Client: The target is a carrier domain-containing protein from Actinomycetes, possibly just one domain of it. The site sets exposed aromatic and aliphatic side chains beside acidic loops. How does an antibody Fv cover the greasy part without burying polar groups that have no partner?

Target sequence: MGIGKDEIIDILSGCDSAGLPETIDDDTLLVIDSYTAIWIQHLLEERHGIVVKLSGETTDIDSVSGLHALINRKLDVGHE

Starting Fv: VH: EVQLVESGGGLVQPGKSLKLSCEASGFTVSSYEMHWVRQAPGRGLESVAYIISGSDATKYADAVKGRFTVSRDNAKNLLFLQMNILKSEDTAMYYCARDFGEGGYWGQGTMVTVSS VL: DIQMTQSPSSLPASLGDRVTINCQASQDVYFLLNWYQQKPGKAPKLLIYYTDYLADGVPSRFSGSGSGRDSSFTISSLESEDIGSYYCQQTHKSPFTFGPGTKLEIK

In silico complex, binder last:
């Protein structure tokens, strides 16, 4: 079960973080702190049943595409 | 062993500046969100500012925005708080804190008194 | 900002008592709630993170529970070293606000 970029953008748009602007698309530079990462992790599980660990793993992530790739990579590893 | 040691506090007059330091050992400061939290005498705890792990991105409380700057020196494993245009309401014990999650740890604080 | 309140503000208790401190948020903070102990003249110490996880080295007599706007912190059997102030803190939205504190005193 993958997750689409549109849903990632929707989750990010609900975050109250200094690193996230009001309008977010693929070109938007993101700064994801560990508190935002924990919140995203929670919403992925709450809304989609997706269980992934993001805390401590988002320091190199600066875009929607990067976050999308990280999440889907973790889902692929977990499908064994 | 994790340790955080704050320094640089003291008595200063309103309108003056002061720079606080926090020396970390037992971990790398750039690997965690690092925070400054203050406590006015006889009062509760107030978040002041933090700097994001692996980044120079920062966030400030409204009361200090534009006057205070948090930064770090990764090579020396130091966290700083530059405090400009100090006001009497900035009088507090200032704590350096690592993370507000599983890895949470606090230094012993350094006292800043802003008085005429 | 998310406003945090605590009750009671002062709590006299006897050794061996079960002690409960409550924390309320002005909006939903989900599980993103920490508890700290501050002994007189000392720095705050993390006891509980994310509502109910014990921090390293914290005795099992300490526990947390709750969700949403309401959380609680419990000491199952009060010991003399538990004297101090206790603060809740939400970590859902910046600024990560603290409750005003509860002063725990031994009768």
């Amino acid at each position: 079960m993958g997750i689409g970029k549109d849903e990632i953008i929707d989750i990010l748009s609900g975050c109250d973080s200094a690193g996230l602007p009001e309008t977010i698309d693929d070109d938007t530079l993101l700064v994801i702190d560990s508190y935002t990462a924990i919140w995203i992790q929670h919403l992925l599980e709450e809304r989609h049943g997706i269980v992934v660990k993001l805390s401590g793993e988002t320091t190199d992530i600066d875009s929607v595409s990067g976050l999308h790739a990280l999440i889907n990579r973790k889902l692929d590893v977990g499908h064994e | 062993e994790v340790q955080l040691v704050e320094s640089g506090g003291g008595l200063v007059q309103p309108g003056k500046s002061l720079k606080l330091s926090c020396e970390a050992s037992g971990f790398t400061v750039s690997s965690y969100e690092m925070h400054w939290v203050r406590q006015a005498p006889g009062r509760g705890l107030e978040s002041v500012a933090y700097i994001i792990s692996g980044s120079d991105a920062t966030k400030y409380a409204d009361a200090v925005k534009g006057r205070f700057t948090v930064s770090r020196d990764n090579a020396k494993n130091l966290l700083f708080l530059q405090m400009n245009i100090l006001k009497s309401e900035d009088t507090a014990m200032y704590y350096c804190a690592r993370d507000f999650g599983e890895g949470g740890y606090w230094g012993q604080g350094t006292m800043v008194t802003v008085s005429s | 900002d998310i406003q945090m309140t605590q009750s009671p503000s002062s709590l006299p208790a006897s050794l061996g008592d079960r002690v409960t401190i409550n924390c309320q948020a002005s909006q939903d903070v989900y599980f993103l709630l920490n508890w700290y102990q501050q002994k007189p003249g000392k720095a705050p110490k993390l006891l509980i993170y994310y509502t109910d996880y014990l921090a390293d080295g914290v005795p099992s007599r300490f526990s947390g529970s709750g969700s949403g706007r309401d959380s609680s912190f419990t000491i199952s059997s009060l010991e003399s070293e538990d004297i101090g102030s206790y603060y809740c803190q939400q970590t859902h939205k910046s600024p990560f606000t603290f409750g005003p504190g509860t002063k725990l005193e031994i009768k």

Consultant: It needs both packing and hydrogen bonds. In the starting model, the heavy chain gathers around target D33, S34 and Y35, while the light chain covers target I38, W39 and H42 and also touches Y35. Numbering is sequential along each chain. Every structure and binding outcome here is computed rather than measured. Each mutant is built on and compared with the working design, the best one so far.

Client: Does heavy E33->S/K59->E undermine what the starting design does well?

Consultant: Yes, predicted binding falls sharply, with no reliable pose. Heavy E33 packs on target D33 and Y35 and hydrogen-bonds to S34, while heavy K59 rests on target A18. Serine may be too short, and the new glutamate brings negative charge toward an acidic loop. Either could be responsible.

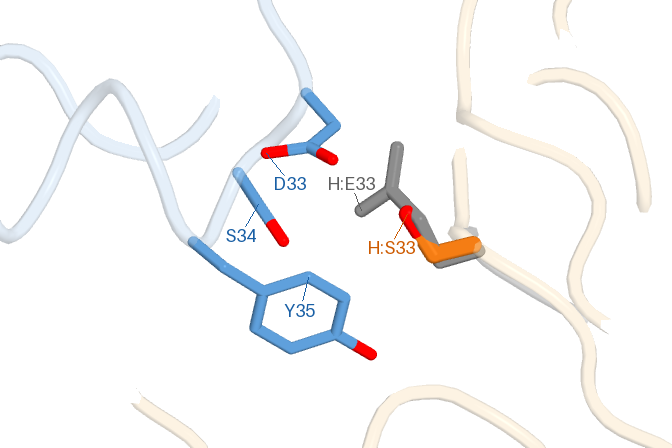
Heavy E33->S laid onto the earlier pose by target D33, S34 and Y35, with the old side chain gray, the new one orange and the target's residues blue. Here and below, any dashes link polar atoms that lie close in one sampled model; a bond that most other predictions lack is treated as absent in the text.

Client: Quick check on heavy Y50->W/S55->M with light F96->G: gain, loss or wash?

Consultant: A large predicted loss, and no convincing complex forms. Heavy Y50 hydrogen-bonds to target D33 and, like light F96, packs on target Y35. Tryptophan lacks the hydroxyl and glycine removes a ring altogether, so the pocket for Y35 probably suffers. Heavy S55 only grazes target V31.

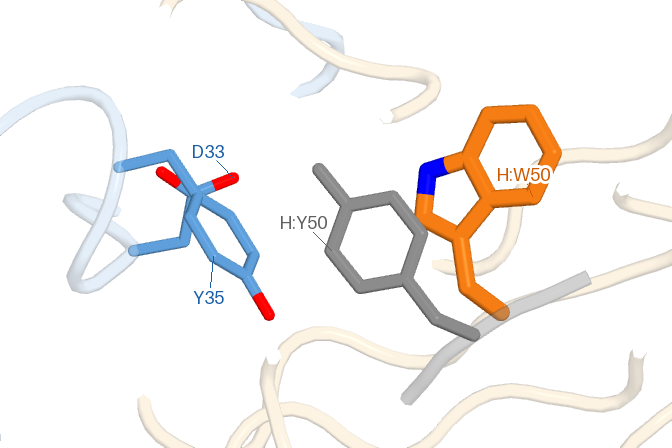
Heavy Y50->W superimposed on the earlier pose, with target D33 and Y35.

Client: How does heavy I52->V/D99->G/G101->L look for binding?

Consultant: Promising: predicted binding improves. Heavy V52 keeps target V31 and D33 and adds A18. In CDR-H3, heavy G99 gives up the aspartate's hydrogen bond to target Y35, and heavy F100 stops packing there, but heavy L101 now covers target S34, Y35 and I38. Leucine plausibly suits that largely nonpolar helix face, though the credit is shared. All three edits enter the working design.

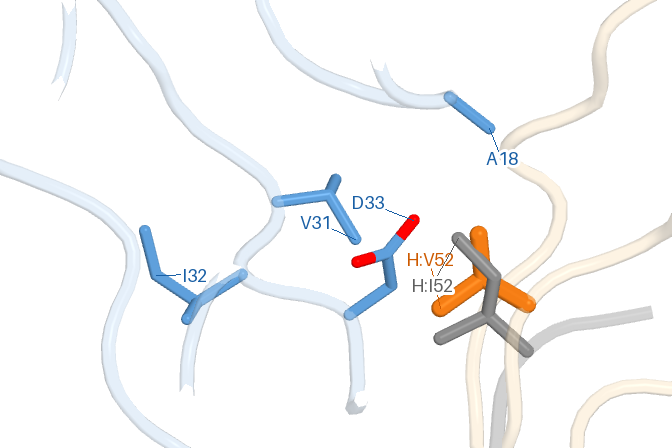
Heavy I52->V with target A18, V31, I32 and D33.

Client: Is heavy Y50->F with light Y30->W/Y50->S expected to increase affinity?

Consultant: No, a steep decrease is expected, and the pose is uncertain. Heavy Y50 now hydrogen-bonds to both target D33 and the backbone of A18, which phenylalanine's side chain cannot do. The other edits enlarge light Y30, which lies on target W39, and shrink light Y50, which skims I38, so the hydroxyl is only a suspect.

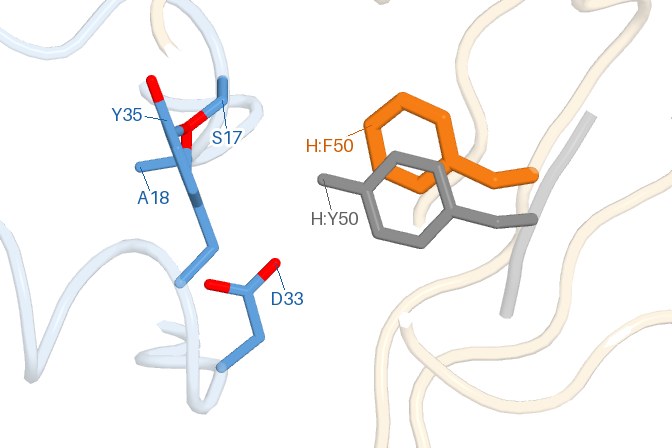
Heavy Y50->F with target S17, A18, D33 and Y35.

Client: How does heavy Y50->A with light Y50->L alter recognition?

Consultant: Modelled recognition worsens greatly, leaving no dependable pose. Alanine removes both the hydrogen bonds and the ring that packs on target A18 and Y35. Light Y50 has little contact with target I38 to lose, so the heavy edit seems the likelier cause.

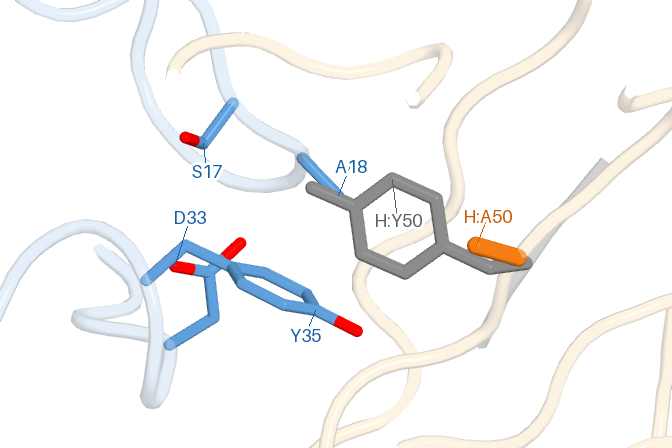
Heavy Y50->A placed on the earlier pose, with target S17, A18, D33 and Y35.

Client: Does heavy G54->N with light Y30->A/F31->L undermine the working design?

Consultant: Yes, badly, in the prediction. Light A30 still meets target W39 and adds H42, but light L31 keeps only H42, losing I38. Heavy 54 brushes target T59 either way, and heavy A57 gains target A18. I infer that small aliphatic groups cover this helix less well than two rings.

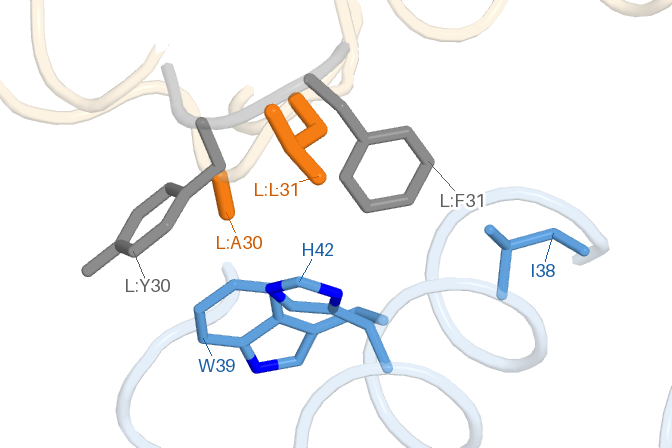
Light Y30->A/F31->L with target I38, W39 and H42.

Client: Heavy E33->D with light F96->K: gain, loss or wash?

Consultant: A predicted loss. Heavy D33 keeps the hydrogen bonds to target S34, but its charge sits close to target D33, where glutamate packs. Light K96 still touches target Y35, replacing a ring with a charged chain that may be costly to bury. Added packing by heavy S55 on target V31, and by heavy F100 and light T91 on target Y35, does not compensate.

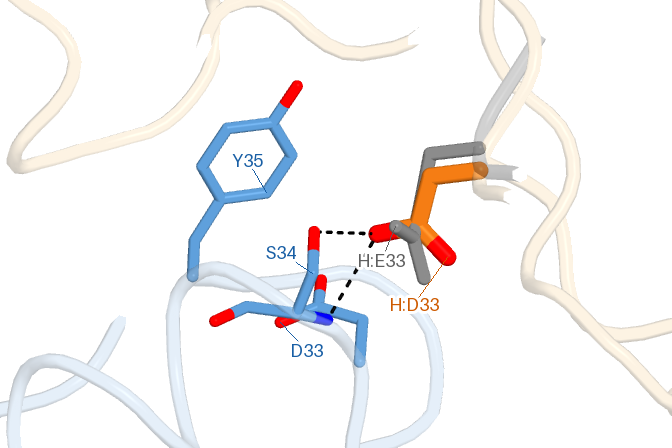
Heavy E33->D with target D33, S34 and Y35.

Client: How does heavy Y50->F/T58->E with light Y50->F look?

Consultant: Very poor: predicted binding deteriorates and no pose is trustworthy. Heavy T58 and light Y50 only graze target A18 and I38, respectively. Losing heavy Y50's hydroxyl again fits a need for its bonds to target A18 and D33, although the added acid could also hurt.

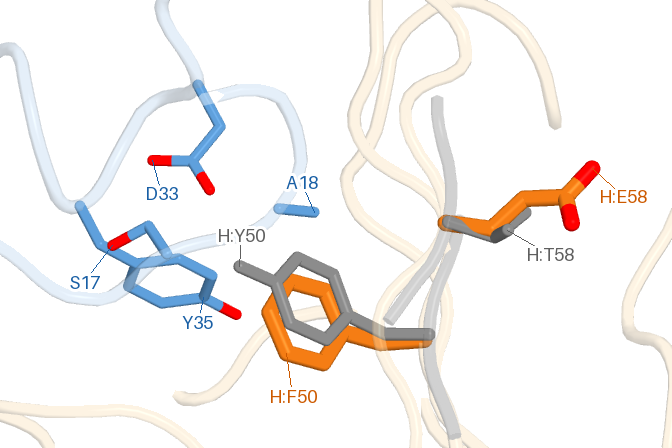
Heavy Y50->F/T58->E overlaid on the earlier pose, with target S17, A18, D33 and Y35.

Client: Is light D52->K/H92->L expected to raise affinity?

Consultant: Yes, an increase is expected. Light H92 packs on target W39; leucine keeps that, adds C15, and forms a backbone-to-backbone hydrogen bond with D16. Light K93 also reaches target C15. Light 52 has no steady contact before or after, though lysine may suit an acidic target. In exchange, heavy V52 leaves target V31, light L32 leaves target W39, and heavy E33 nears the like charge of target D33. Both edits are carried forward.

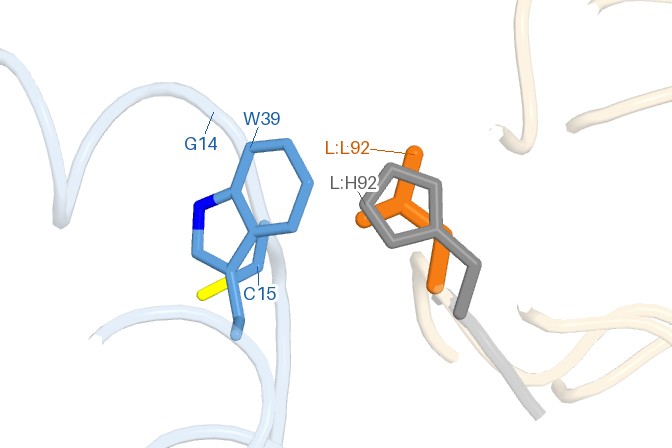
Light H92->L with target G14, C15 and W39.

Client: How does heavy D56->S/T58->K with light Y30->F change recognition?

Consultant: It worsens in the model. Light F30 packs on target W39 as tyrosine does, and neither new heavy residue holds a contact. Heavy V52 and light L32 regain target V31 and W39, but light L92 loses target C15 and its backbone bond to D16. That lost grip may explain the decline, though which edit causes it is unclear.

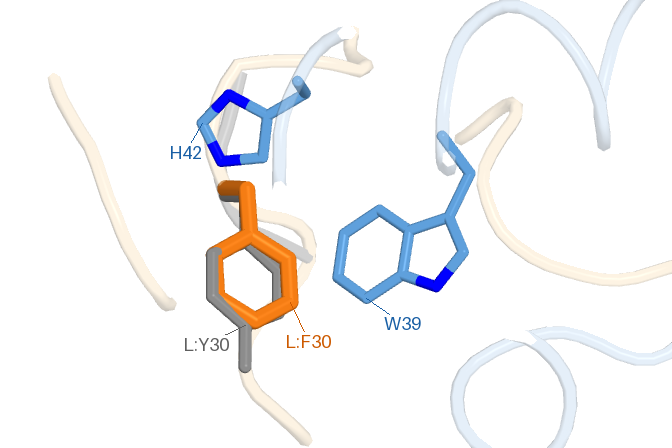
Light Y30->F with target W39 and H42.

Client: Does heavy V29->F/E33->D/G99->D undermine the working design?

Consultant: Yes, the prediction is far worse, with no settled pose. Heavy V29 has no steady target contact. The other edits shorten the acid that bonds to target S34 and restore an acid beside Y35. Heavy D99 is tolerated in the starting design, so any harm from it would depend on its neighbours.

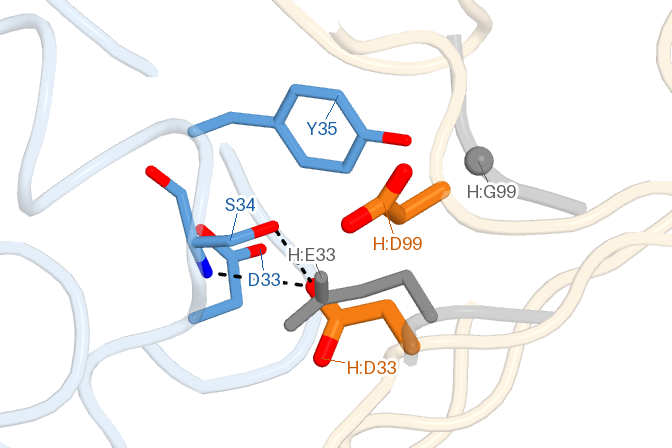
Heavy E33->D/G99->D with target D33, S34 and Y35.

Client: Quick check on heavy G103->D/G104->S with light Y30->F: gain, loss or wash?

Consultant: A predicted gain. Light F30 stays on target W39, and heavy 103 and 104 make no steady contact before or after. Elsewhere, heavy F100 and light L32 return to target Y35 and W39, and light S94 trades a hydrogen bond to target D16's backbone for one to its side chain. Replacing the glycines may steady CDR-H3. Light Y30->F also appears in a losing mutant, so it cannot take the credit alone. All three edits are kept.

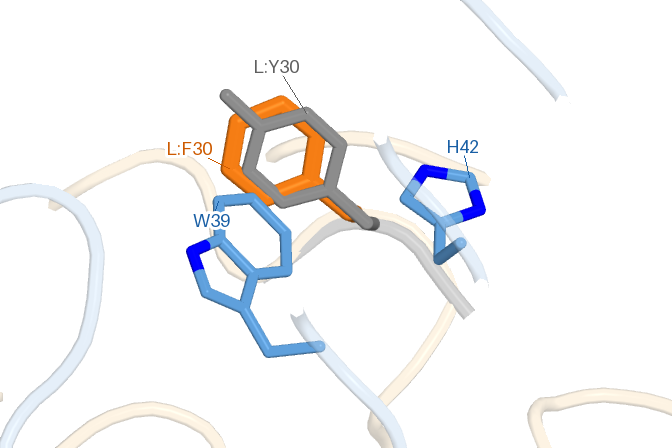
Light Y30->F beside target W39 and H42.

Client: How does light L92->E/S94->T look for binding?

Consultant: Very poor, with predicted binding much weaker. Light E92 loses target C15, W39 and the backbone bond, and merely brushes D16. Light T94 loses serine's bonds to target D16 and just grazes S17. Light K93 and heavy F100 also lose packing. An acid seems ill suited to a greasy spot beside an aspartate.

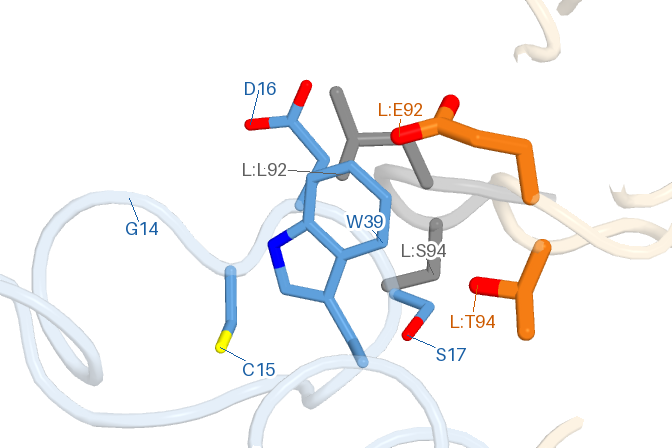
Light L92->E/S94->T with target G14, C15, D16, S17 and W39.

Client: Is light L92->M/S94->P expected to increase affinity?

Consultant: No, a large decrease is expected. Light M92 holds no steady contact, and light K93 leaves target C15. Light P94 packs on target D16 and S17, but proline has neither a hydroxyl nor a backbone NH to replace serine's bonds. Hydrophobicity alone appears insufficient here.

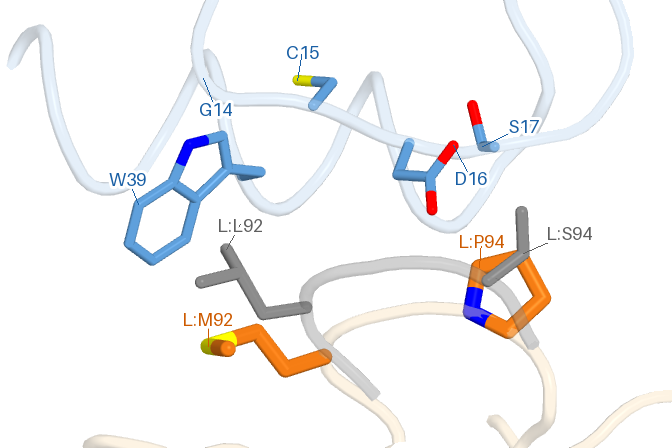
Light L92->M/S94->P with target G14, C15, D16, S17 and W39.

Client: How does heavy Y50->N/G54->L/F100->E alter recognition?

Consultant: Predicted recognition is far worse, and the binder has no clear placement. Heavy Y50 and F100 both pack on target Y35, so two rings give way to polar groups. Asparagine is probably too short to bridge target A18 and D33, and leucine adds bulk where heavy G54 skims target T59.

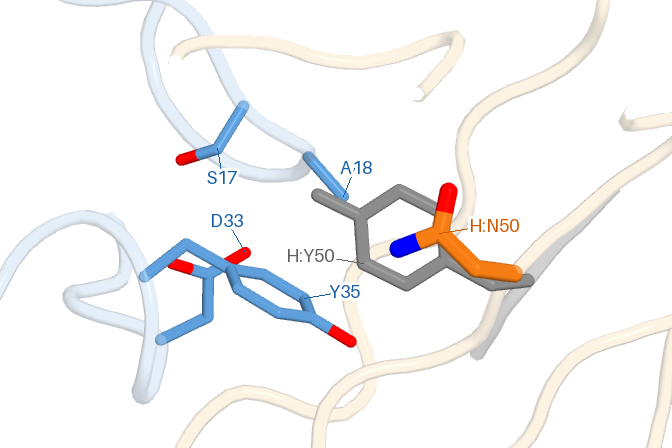
Heavy Y50->N set onto the earlier pose, with target S17, A18, D33 and Y35.

Client: Does heavy E33->S with light F96->K undermine the working design?

Consultant: Yes, severely, and the model gives no credible pose. Heavy E33 bonds to target S34's side chain and backbone, and light F96 packs on target Y35. The same lysine still allows a pose alongside heavy D33 in an earlier background, which suggests that the carboxylate matters despite the nearby target acid.

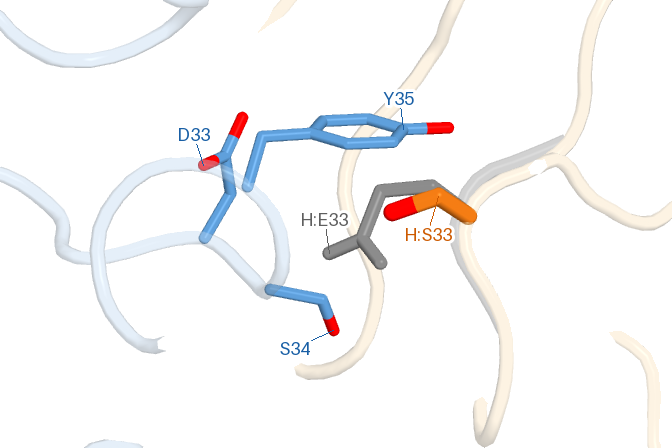
Heavy E33->S laid onto the earlier pose, with target D33, S34 and Y35.

Client: Light F31->Y/L92->W/S94->N: gain, loss or wash?

Consultant: A large predicted loss. Light Y31 keeps target H42 but loses I38. Light W92 keeps target W39, loses C15 and moves its backbone bond from D16 to S17, while light N94 loses contact. Heavy Y50 also releases target A18. Light K93 gains a salt bridge to target D16 and heavy L101 reaches I38, but the larger residues apparently spoil the loop's fit.

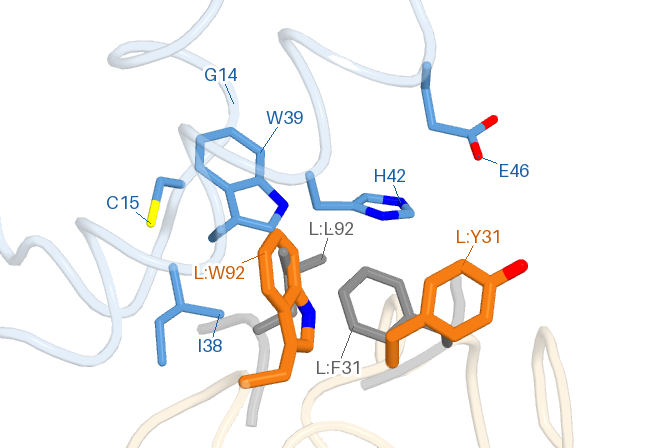
Light L92->W/F31->Y with target G14, C15, I38, W39, H42 and E46.

Client: How does heavy V52->M with light Y50->W look?

Consultant: Very poor: predicted binding drops a long way. Heavy M52 keeps target D33 and swaps A18 for V31. Light W50 packs on target I38 as tyrosine does, and heavy L101 joins it there. Crowding is possible, but these modest contact changes do not explain so large a fall.

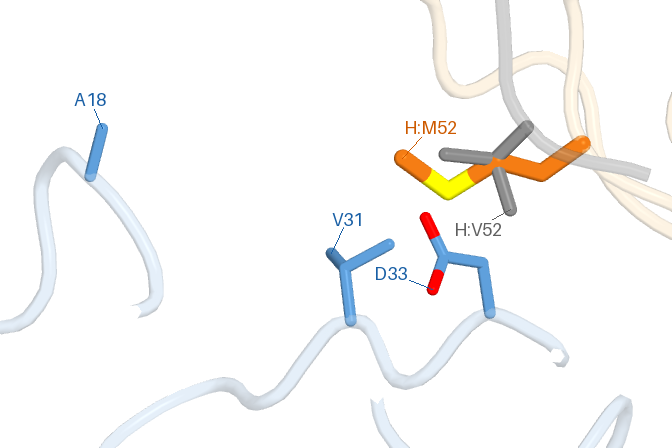
Heavy V52->M with target A18, V31 and D33.

Client: Which design comes out best overall?

Consultant: The one carrying heavy I52->V/D99->G/G101->L/G103->D/G104->S and light Y30->F/D52->K/H92->L. It is predicted to bind far better than the start, with a confidently modelled interface.

Final Fv: VH: EVQLVESGGGLVQPGKSLKLSCEASGFTVSSYEMHWVRQAPGRGLESVAYIVSGSDATKYADAVKGRFTVSRDNAKNLLFLQMNILKSEDTAMYYCARGFLEDSYWGQGTMVTVSS VL: DIQMTQSPSSLPASLGDRVTINCQASQDVFFLLNWYQQKPGKAPKLLIYYTKYLADGVPSRFSGSGSGRDSSFTISSLESEDIGSYYCQQTLKSPFTFGPGTKLEIK

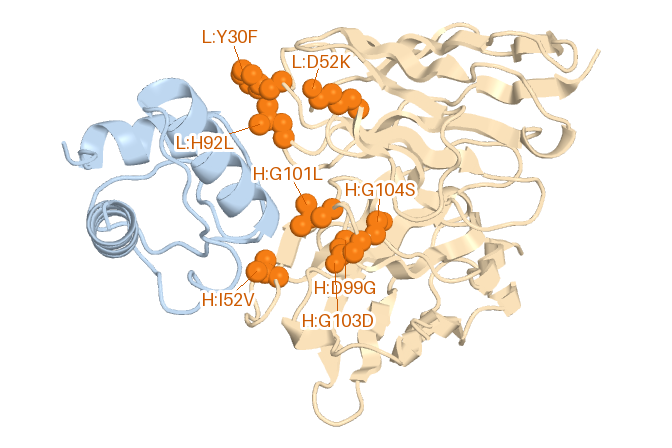
The whole final complex, with the target pale blue, the binder pale orange and the side chains that differ from the start as orange spheres.

Client: So what does this target want from a binder?

Consultant: The predictions favor enclosing target Y35 with heavy H35, Y50, F100 and L101 and light F96, mostly rings and nonpolar side chains. They favor polar anchors at its edge: glutamate at heavy 33 for target S34, and tyrosine at heavy 50 to bridge target D33 and the A18 backbone, with a compact valine nearby at heavy 52.

Over target I38, W39 and H42, they favor aromatics at light 30, 31 and 50, supported by light L32. For the target's C15 and D16 loop, they favor leucine at light 92 and serine at light 94, combining packing with backbone hydrogen bonds, while heavy K59 supplies a salt bridge to target D16.

They argue against replacing heavy Y50, shortening heavy E33, stripping rings from around target Y35, or putting charge or extra bulk at light 92 and 94. Because every mutant combines edits, these preferences are inferences from recurring patterns.